Tuning a minibinder against a halobacterial DUF3892 protein

One glutamate stands out on this face of the DUF3892 domain-containing protein from Halobacteria. It sits on a strand at the end of a run of acidic residues, where arginine, asparagine and tyrosine side chains from an 85-residue minibinder converge on it. All structures here are models, and the effects on binding are estimates that have not been tested experimentally.

Target: MAYPVECVNTSDSSDYDDCRCITTIGIPSKGGGTNTYTPERIHDRIEDEDEEFYVEYQGSRTYLDAVQDGSTKYVRTEPNDTPQDNLLKQPSC

Starting binder: GAAKERLYHVRPRLKKNGFRINVYDKNGYPAAEPKPAKAAAKRSPEMDAFYERLVRRYGNPGHFYVTEADLREIVAEFERIAAAQ

Predicted starting complex, target first:
Amino acid sequence: MAYPVECVNTSDSSDYDDCRCITTIGIPSKGGGTNTYTPERIHDRIEDEDEEFYVEYQGSRTYLDAVQDGSTKYVRTEPNDTPQDNLLKQPSC
Amino acid sequence: GAAKERLYHVRPRLKKNGFRINVYDKNGYPAAEPKPAKAAAKRSPEMDAFYERLVRRYGNPGHFYVTEADLREIVAEFERIAAAQ
């Protein structure tokens, strides 16, 4: 099952300018609103459940990869960490 | 030409108790064809080895962008291994 990302929040106090700075990811609720999750929770849904998440940008869907850097679990759409990741281009929650 | 263009995004998902191959077109929408008849199969040593061959050939498992010819080979091999289970 694949779900769109509707929004992300980032931390201004983060030392990172890539997806490691994301604090919140918004996903559509069945009831019509938006549910918010930590990147760690989305990471685990990708790894442990039969779920995929995507961002839509300029007419294309790019899928989230679950990534772990030491003890830090996060998600990104590119194979490497970059400030140009489509996940970072989503509106704020 | 079009025959050599990478038109498909293949996302293999190796899980504790299973293996799944999701196939999308180059824009990330579900592909009509080619794709496996069943996207999911049991893990086995042969299926794990197939996954490792894909990673060795294409790199990051979330970012396999392949030609139609490559996709047909991937689907055929996946189905062969799954049928042997």

That glutamate is target E52. It forms salt bridges with R11 and R13 on the binder's first strand and hydrogen bonds with N22 and Y24 on the second. Nearby, the binder's 27–29 loop lies along target R61 and Y63, while binder N60 and H63 reach target P79. Each trial modifies the running best, initially this design.

1. N27->Q is predicted to be deleterious. In its binder loop, N27 hydrogen-bonds to target S60 and pairs backbone to backbone with R61. Glutamine carries the same amide one carbon farther out, which may spoil the S60 bond, but the variant cannot be placed reliably enough to tell.

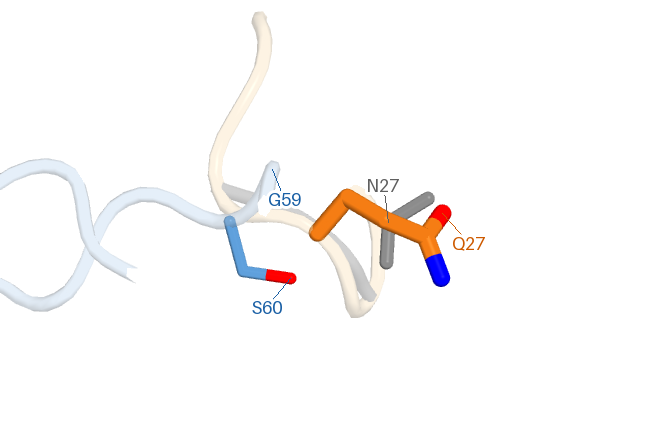
Binder N27->Q, with the old side chain in gray, the new one in orange, and target G59 and S60 in blue. The close-ups each come from a single predicted structure, whose polar contacts are dashed; some don't hold up in repeat predictions, and the text doesn't count them.

2. H9->R/K15->E/N22->E/G62->D is predicted to be strongly deleterious. Binder H9 and G62 only graze the target, whereas K15 bonds to the backbone of target E49 and N22 to E52. No dependable binding mode emerges, plausibly because the added carboxylates face an already acidic surface.

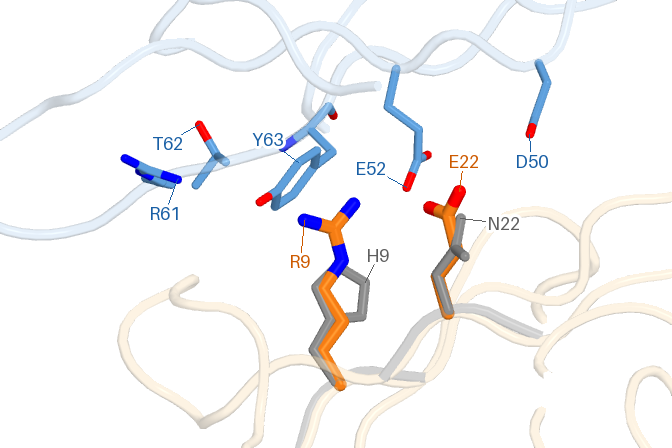
H9->R/N22->E, overlaid on the earlier pose, near target D50, E52 and Y63.

3. For R11->M/K15->N/Y24->N/Y29->D, the prediction is strongly deleterious. The set removes binder R11's salt bridges to target E52 and D65, along with the rings resting against target Y63 and R61. Docking becomes uncertain, and lost charge cannot be separated from lost packing.

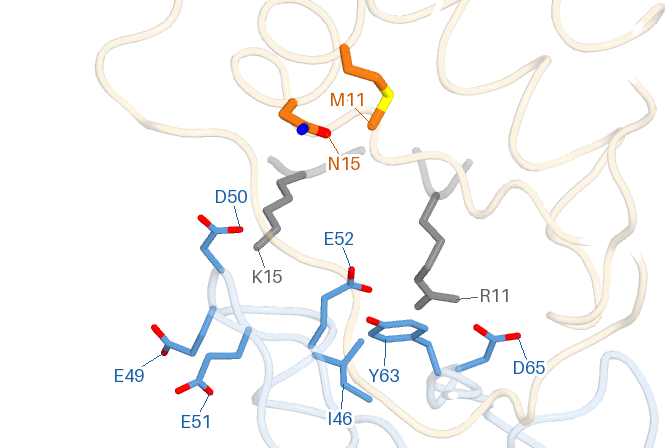
R11->M/K15->N, superimposed on the earlier pose, with target E49, E52 and D65.

4. R20->N is predicted to be strongly deleterious. From the binder's second strand, R20 lies against target D50 and forms a salt bridge with it. Asparagine has neither the reach nor the charge, which may be why the complex is no longer well defined.

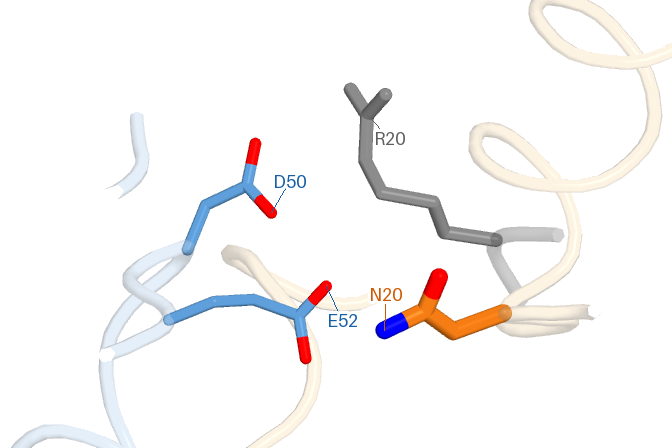
R20->N, laid onto the earlier pose, beside target D50 and E52.

5. R11->K comes out as strongly deleterious in the prediction. Binder R11 bridges target E52 and D65, packs against Y63 and bonds to the L64 backbone. Lysine keeps the charge yet yields no reliable placement, suggesting that the site needs arginine's flat guanidinium, which donates hydrogen bonds in several directions.

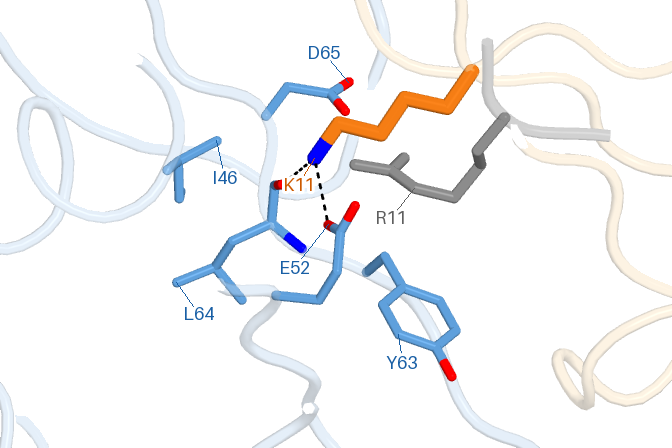
R11->K among target E52, Y63, L64 and D65.

6. A strongly deleterious effect is predicted for K15->M/N27->S/G28->E/N60->T. The original binder residues contact target E49, S60 and R61, Y63, and P79, respectively. With changes scattered across the interface and no trustworthy model of the complex, none can be singled out.

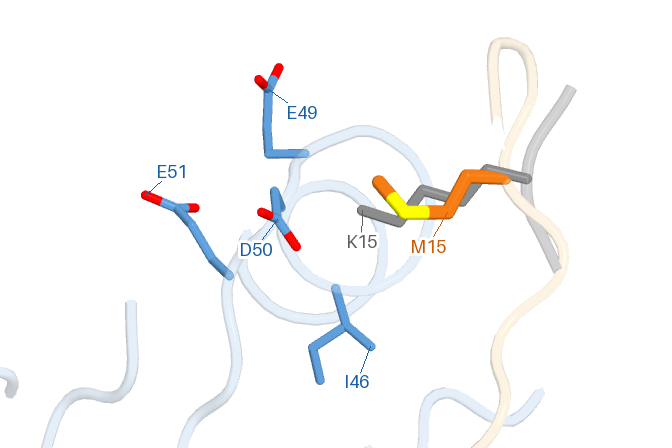
K15->M, overlaid on the earlier pose, near target E49, D50 and E51.

7. G28->N is predicted to be strongly deleterious. This binder loop glycine uses its backbone to hydrogen-bond with target Y63, and the variant's position is unresolved. Perhaps the turn needs glycine's conformational freedom, or there is no room for a side chain.

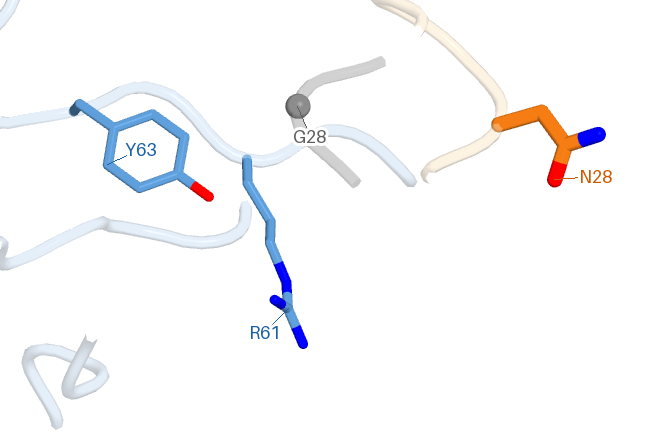
G28->N, placed in the earlier pose, with target R61 and Y63.

8. With Y29->T, the predicted effect is strongly deleterious. Binder Y29 extends from the loop to lie against target R61 and hydrogen-bond with E56. Threonine also has a hydroxyl but is probably too short for either job, and no convincing complex results.

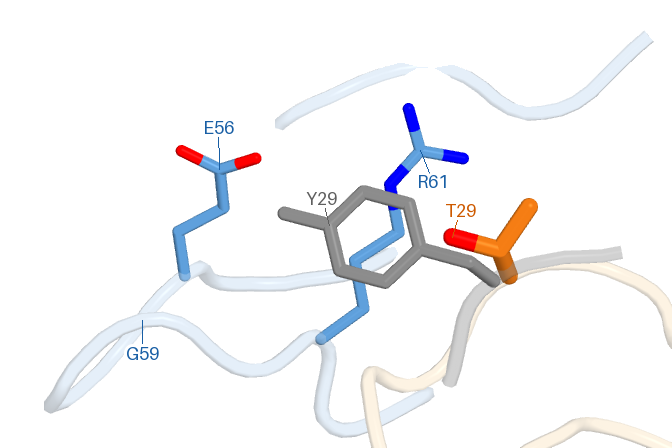
Y29->T beside target E56, G59 and R61.

9. R11->G/R13->Q/N27->L/G62->A is predicted to be strongly deleterious. Both binder arginines that pair with target E52 disappear, including R13, which also bonds to the backbone of target I46. Their loss is a likely cause of the uncertain docking, though the loop changes may contribute.

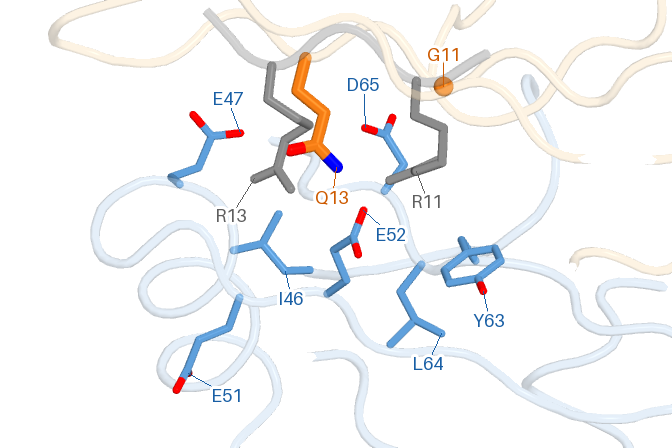
R11->G/R13->Q with target I46, E52, Y63 and D65.

10. The prediction for R20->F/N22->H/G28->S/H63->R is deleterious. The binder gives up its salt bridge to target D50, the amide bonded to E52, and the histidine that bonds to D65 and rests on E78 and P79. Whether the new arginine compensates is unclear, since its contacts cannot be assigned.

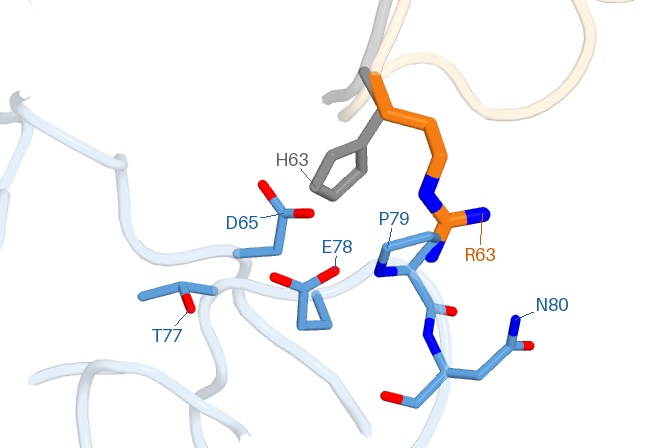
H63->R, overlaid on the earlier pose, near target D65, E78 and P79.

11. R11->Q/K15->S/Y24->W/N27->D is predicted to be strongly deleterious. The binder becomes less positive, loses R11's salt bridges, and puts a bulkier ring where Y24 meets target E52 and Y63. Any of these could explain why it finds no clear seat.

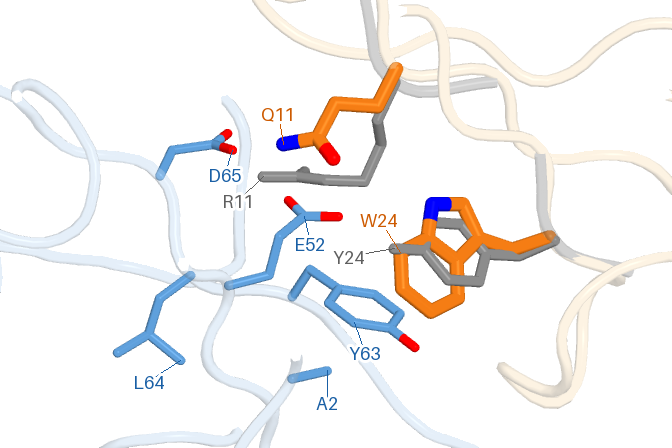
R11->Q/Y24->W, laid onto the earlier pose, with target E52, Y63 and D65.

12. Together, Y24->F/G28->E/Y29->Q/N60->S are predicted to be strongly deleterious. Phenylalanine lacks the hydroxyl that bonds to target E52, and glutamine replaces the ring against target R61. The resulting arrangement is uncertain, as it is when binder G28 or Y29 changes alone.

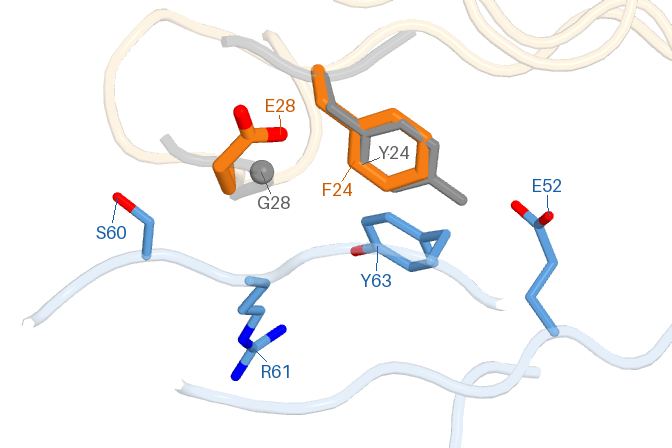
Y24->F/G28->E, superimposed on the earlier pose, near target E52, R61 and Y63.

13. R11->L/K15->M/Y29->Q/G62->S is predicted to be strongly deleterious. On the binder's first strand, hydrophobic side chains replace the donors to target E49, E52 and D65. The new contacts are unresolved, but leucine cannot supply arginine's salt bridges, and losing binder Y29 probably adds to the cost.

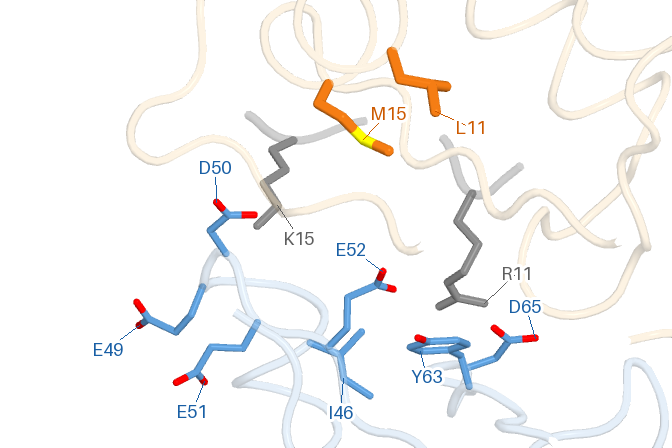
R11->L/K15->M, placed in the earlier pose, with target E49, E52 and D65.

14. K15->Y is predicted to be strongly beneficial and becomes the running best. This first-strand position trades a hydrogen bond to the backbone of target E49 for packing against E49 and D50. Binder R13 also gains packing on target E52, and binder K16 on target D48, while the bond from binder N27 to target S60 is lost. Even an acidic loop offers methylene groups and flat peptide units, and a ring may cover these better than flexible lysine does.

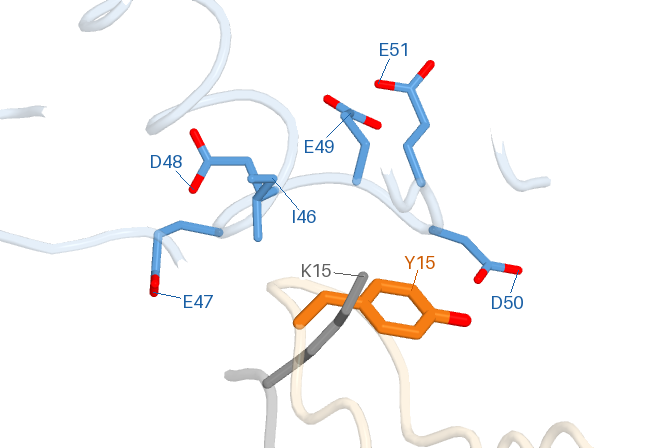
K15->Y beside target D48, E49 and D50.

15. On this new background, R11->F/Y15->H/R20->V/Y24->Q is predicted to be strongly deleterious. It removes salt bridges to target D50, E52 and D65 and replaces the tyrosines against E49 and Y63. The binder has no reliable placement, so little can be concluded about histidine at position 15 itself.

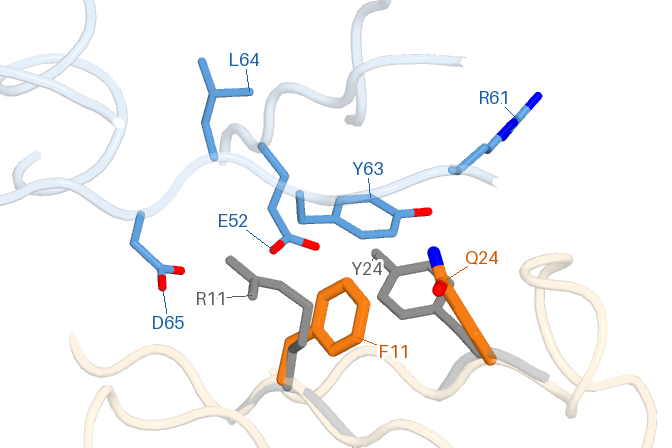
R11->F/Y24->Q, overlaid on the earlier pose, near target E52, Y63 and D65.

16. A strongly deleterious result is predicted for K16->Y. The binder's loop lysine lies against target D48, whereas tyrosine makes no lasting contact. Binder Y15 gains a hydrogen bond to target D50, but binder R13 loses its packing on target E52. A flexible, positive side chain seems better suited to this acidic edge.

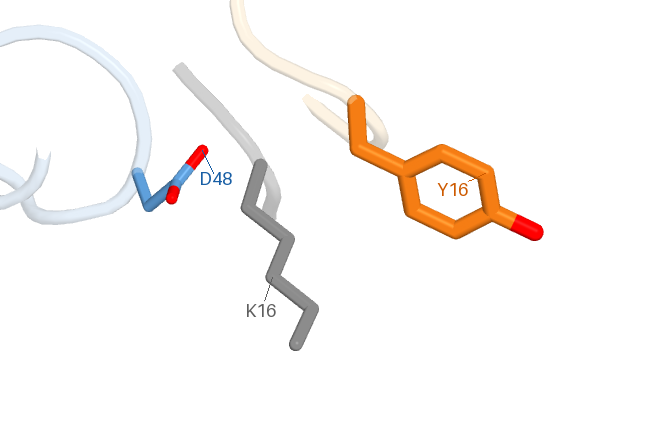
K16->Y with target D48.

17. Y24->H is predicted to be strongly deleterious. On the binder's second strand, Y24 both bonds to target E52 and packs against Y63. The shorter histidine probably cannot span the two, although the complex is too uncertain to confirm this.

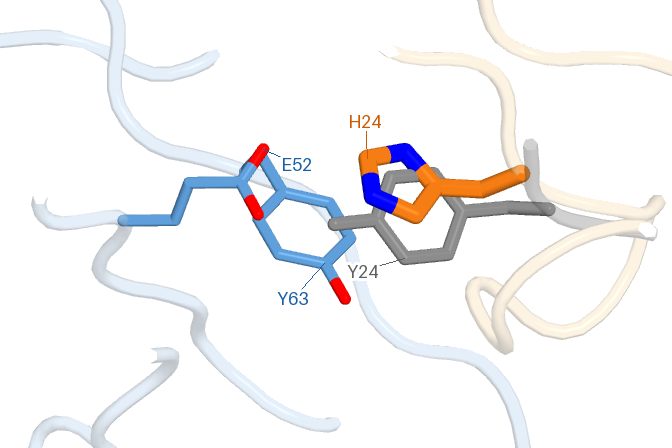
Y24->H beside target E52 and Y63.

18. For K16->H, the prediction is deleterious. Histidine only brushes target D48, where lysine packs against it. As with tyrosine, a stiffer and mostly uncharged ring appears to be a poor partner for that aspartate.

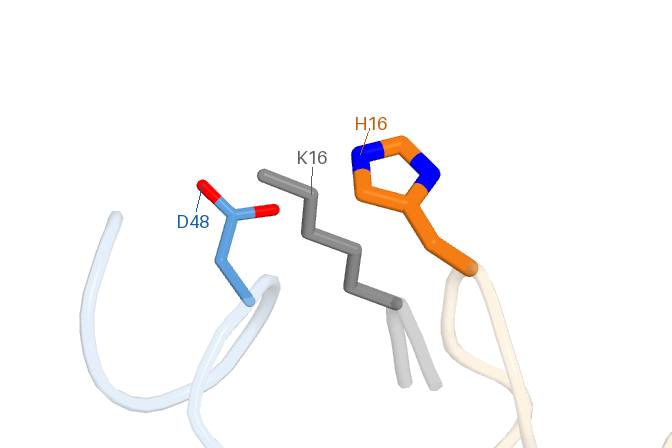
K16->H near target D48.

19. I21->L/K26->E/N27->Q/E33->F is predicted to be beneficial and is carried forward. Binder positions 21, on the second strand, and 26 and 33, in loops, have no persistent target contact before or after. Binder Q27 keeps the backbone pairing with target R61, and Y29 gains packing against target E56 and S60. The loop may settle differently, but the contacts do not reveal which substitution is responsible. N27->Q, predicted to be deleterious alone in trial 1, may be tolerated here because the bond to target S60 is already gone.

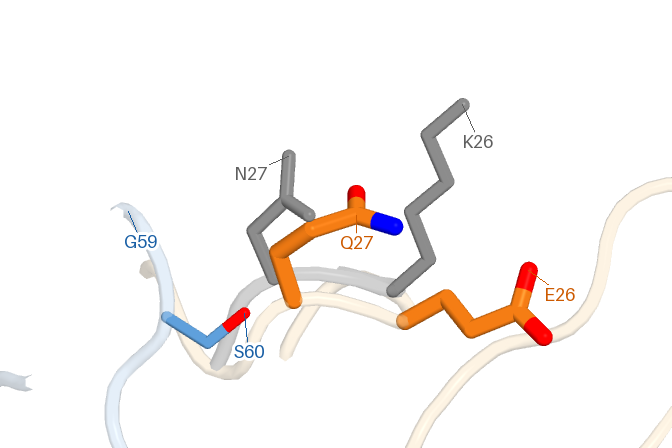
K26->E/N27->Q with target G59 and S60.

The overall best design comes from trial 19. It carries K15->Y/I21->L/K26->E/N27->Q/E33->F, a combination predicted to be strongly beneficial relative to the start, and its interface is modeled with confidence.

Final binder: GAAKERLYHVRPRLYKNGFRLNVYDEQGYPAAFPKPAKAAAKRSPEMDAFYERLVRRYGNPGHFYVTEADLREIVAEFERIAAAQ

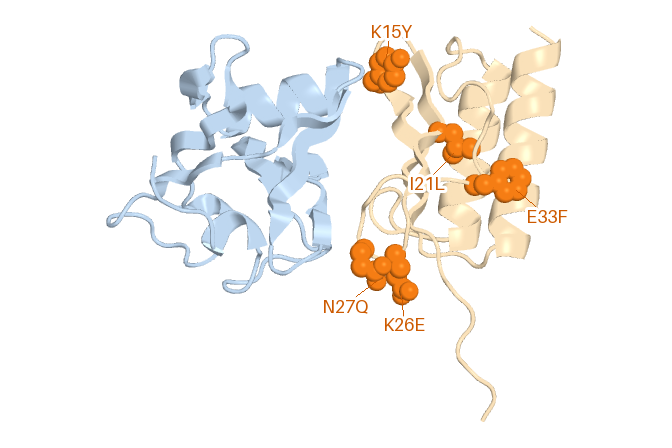
The whole final complex, with the target in pale blue, the binder in pale orange, and side chains that differ from the start as orange spheres.

The predictions favor a binder that meets this target's carboxylates with arginines: R11 between target E52 and D65, R13 on E52 and the neighboring backbone, and R20 on D50. Binder N22 and Y24 complete the hydrogen bonding around target E52, with the tyrosine also covering Y63. Single substitutions support R11, R20 and Y24 directly, while the case for R13, N22 and the outlying H63 rests on contacts and combined changes.

Around that core, the models prefer tyrosine at binder position 15 across target D48 to D50, and lysine at 16 beside D48. On the other side they favor a backbone pairing from position 27 to target R61, glycine at 28, and tyrosine at 29 against target E56 and R61. They argue against shortening the arginines (even to lysine at 11), putting a ring at 16, adding a side chain at 28, or shrinking the tyrosines at 24 and 29. New acids facing the acidic patch also look unfavorable, though they appear only alongside other substitutions.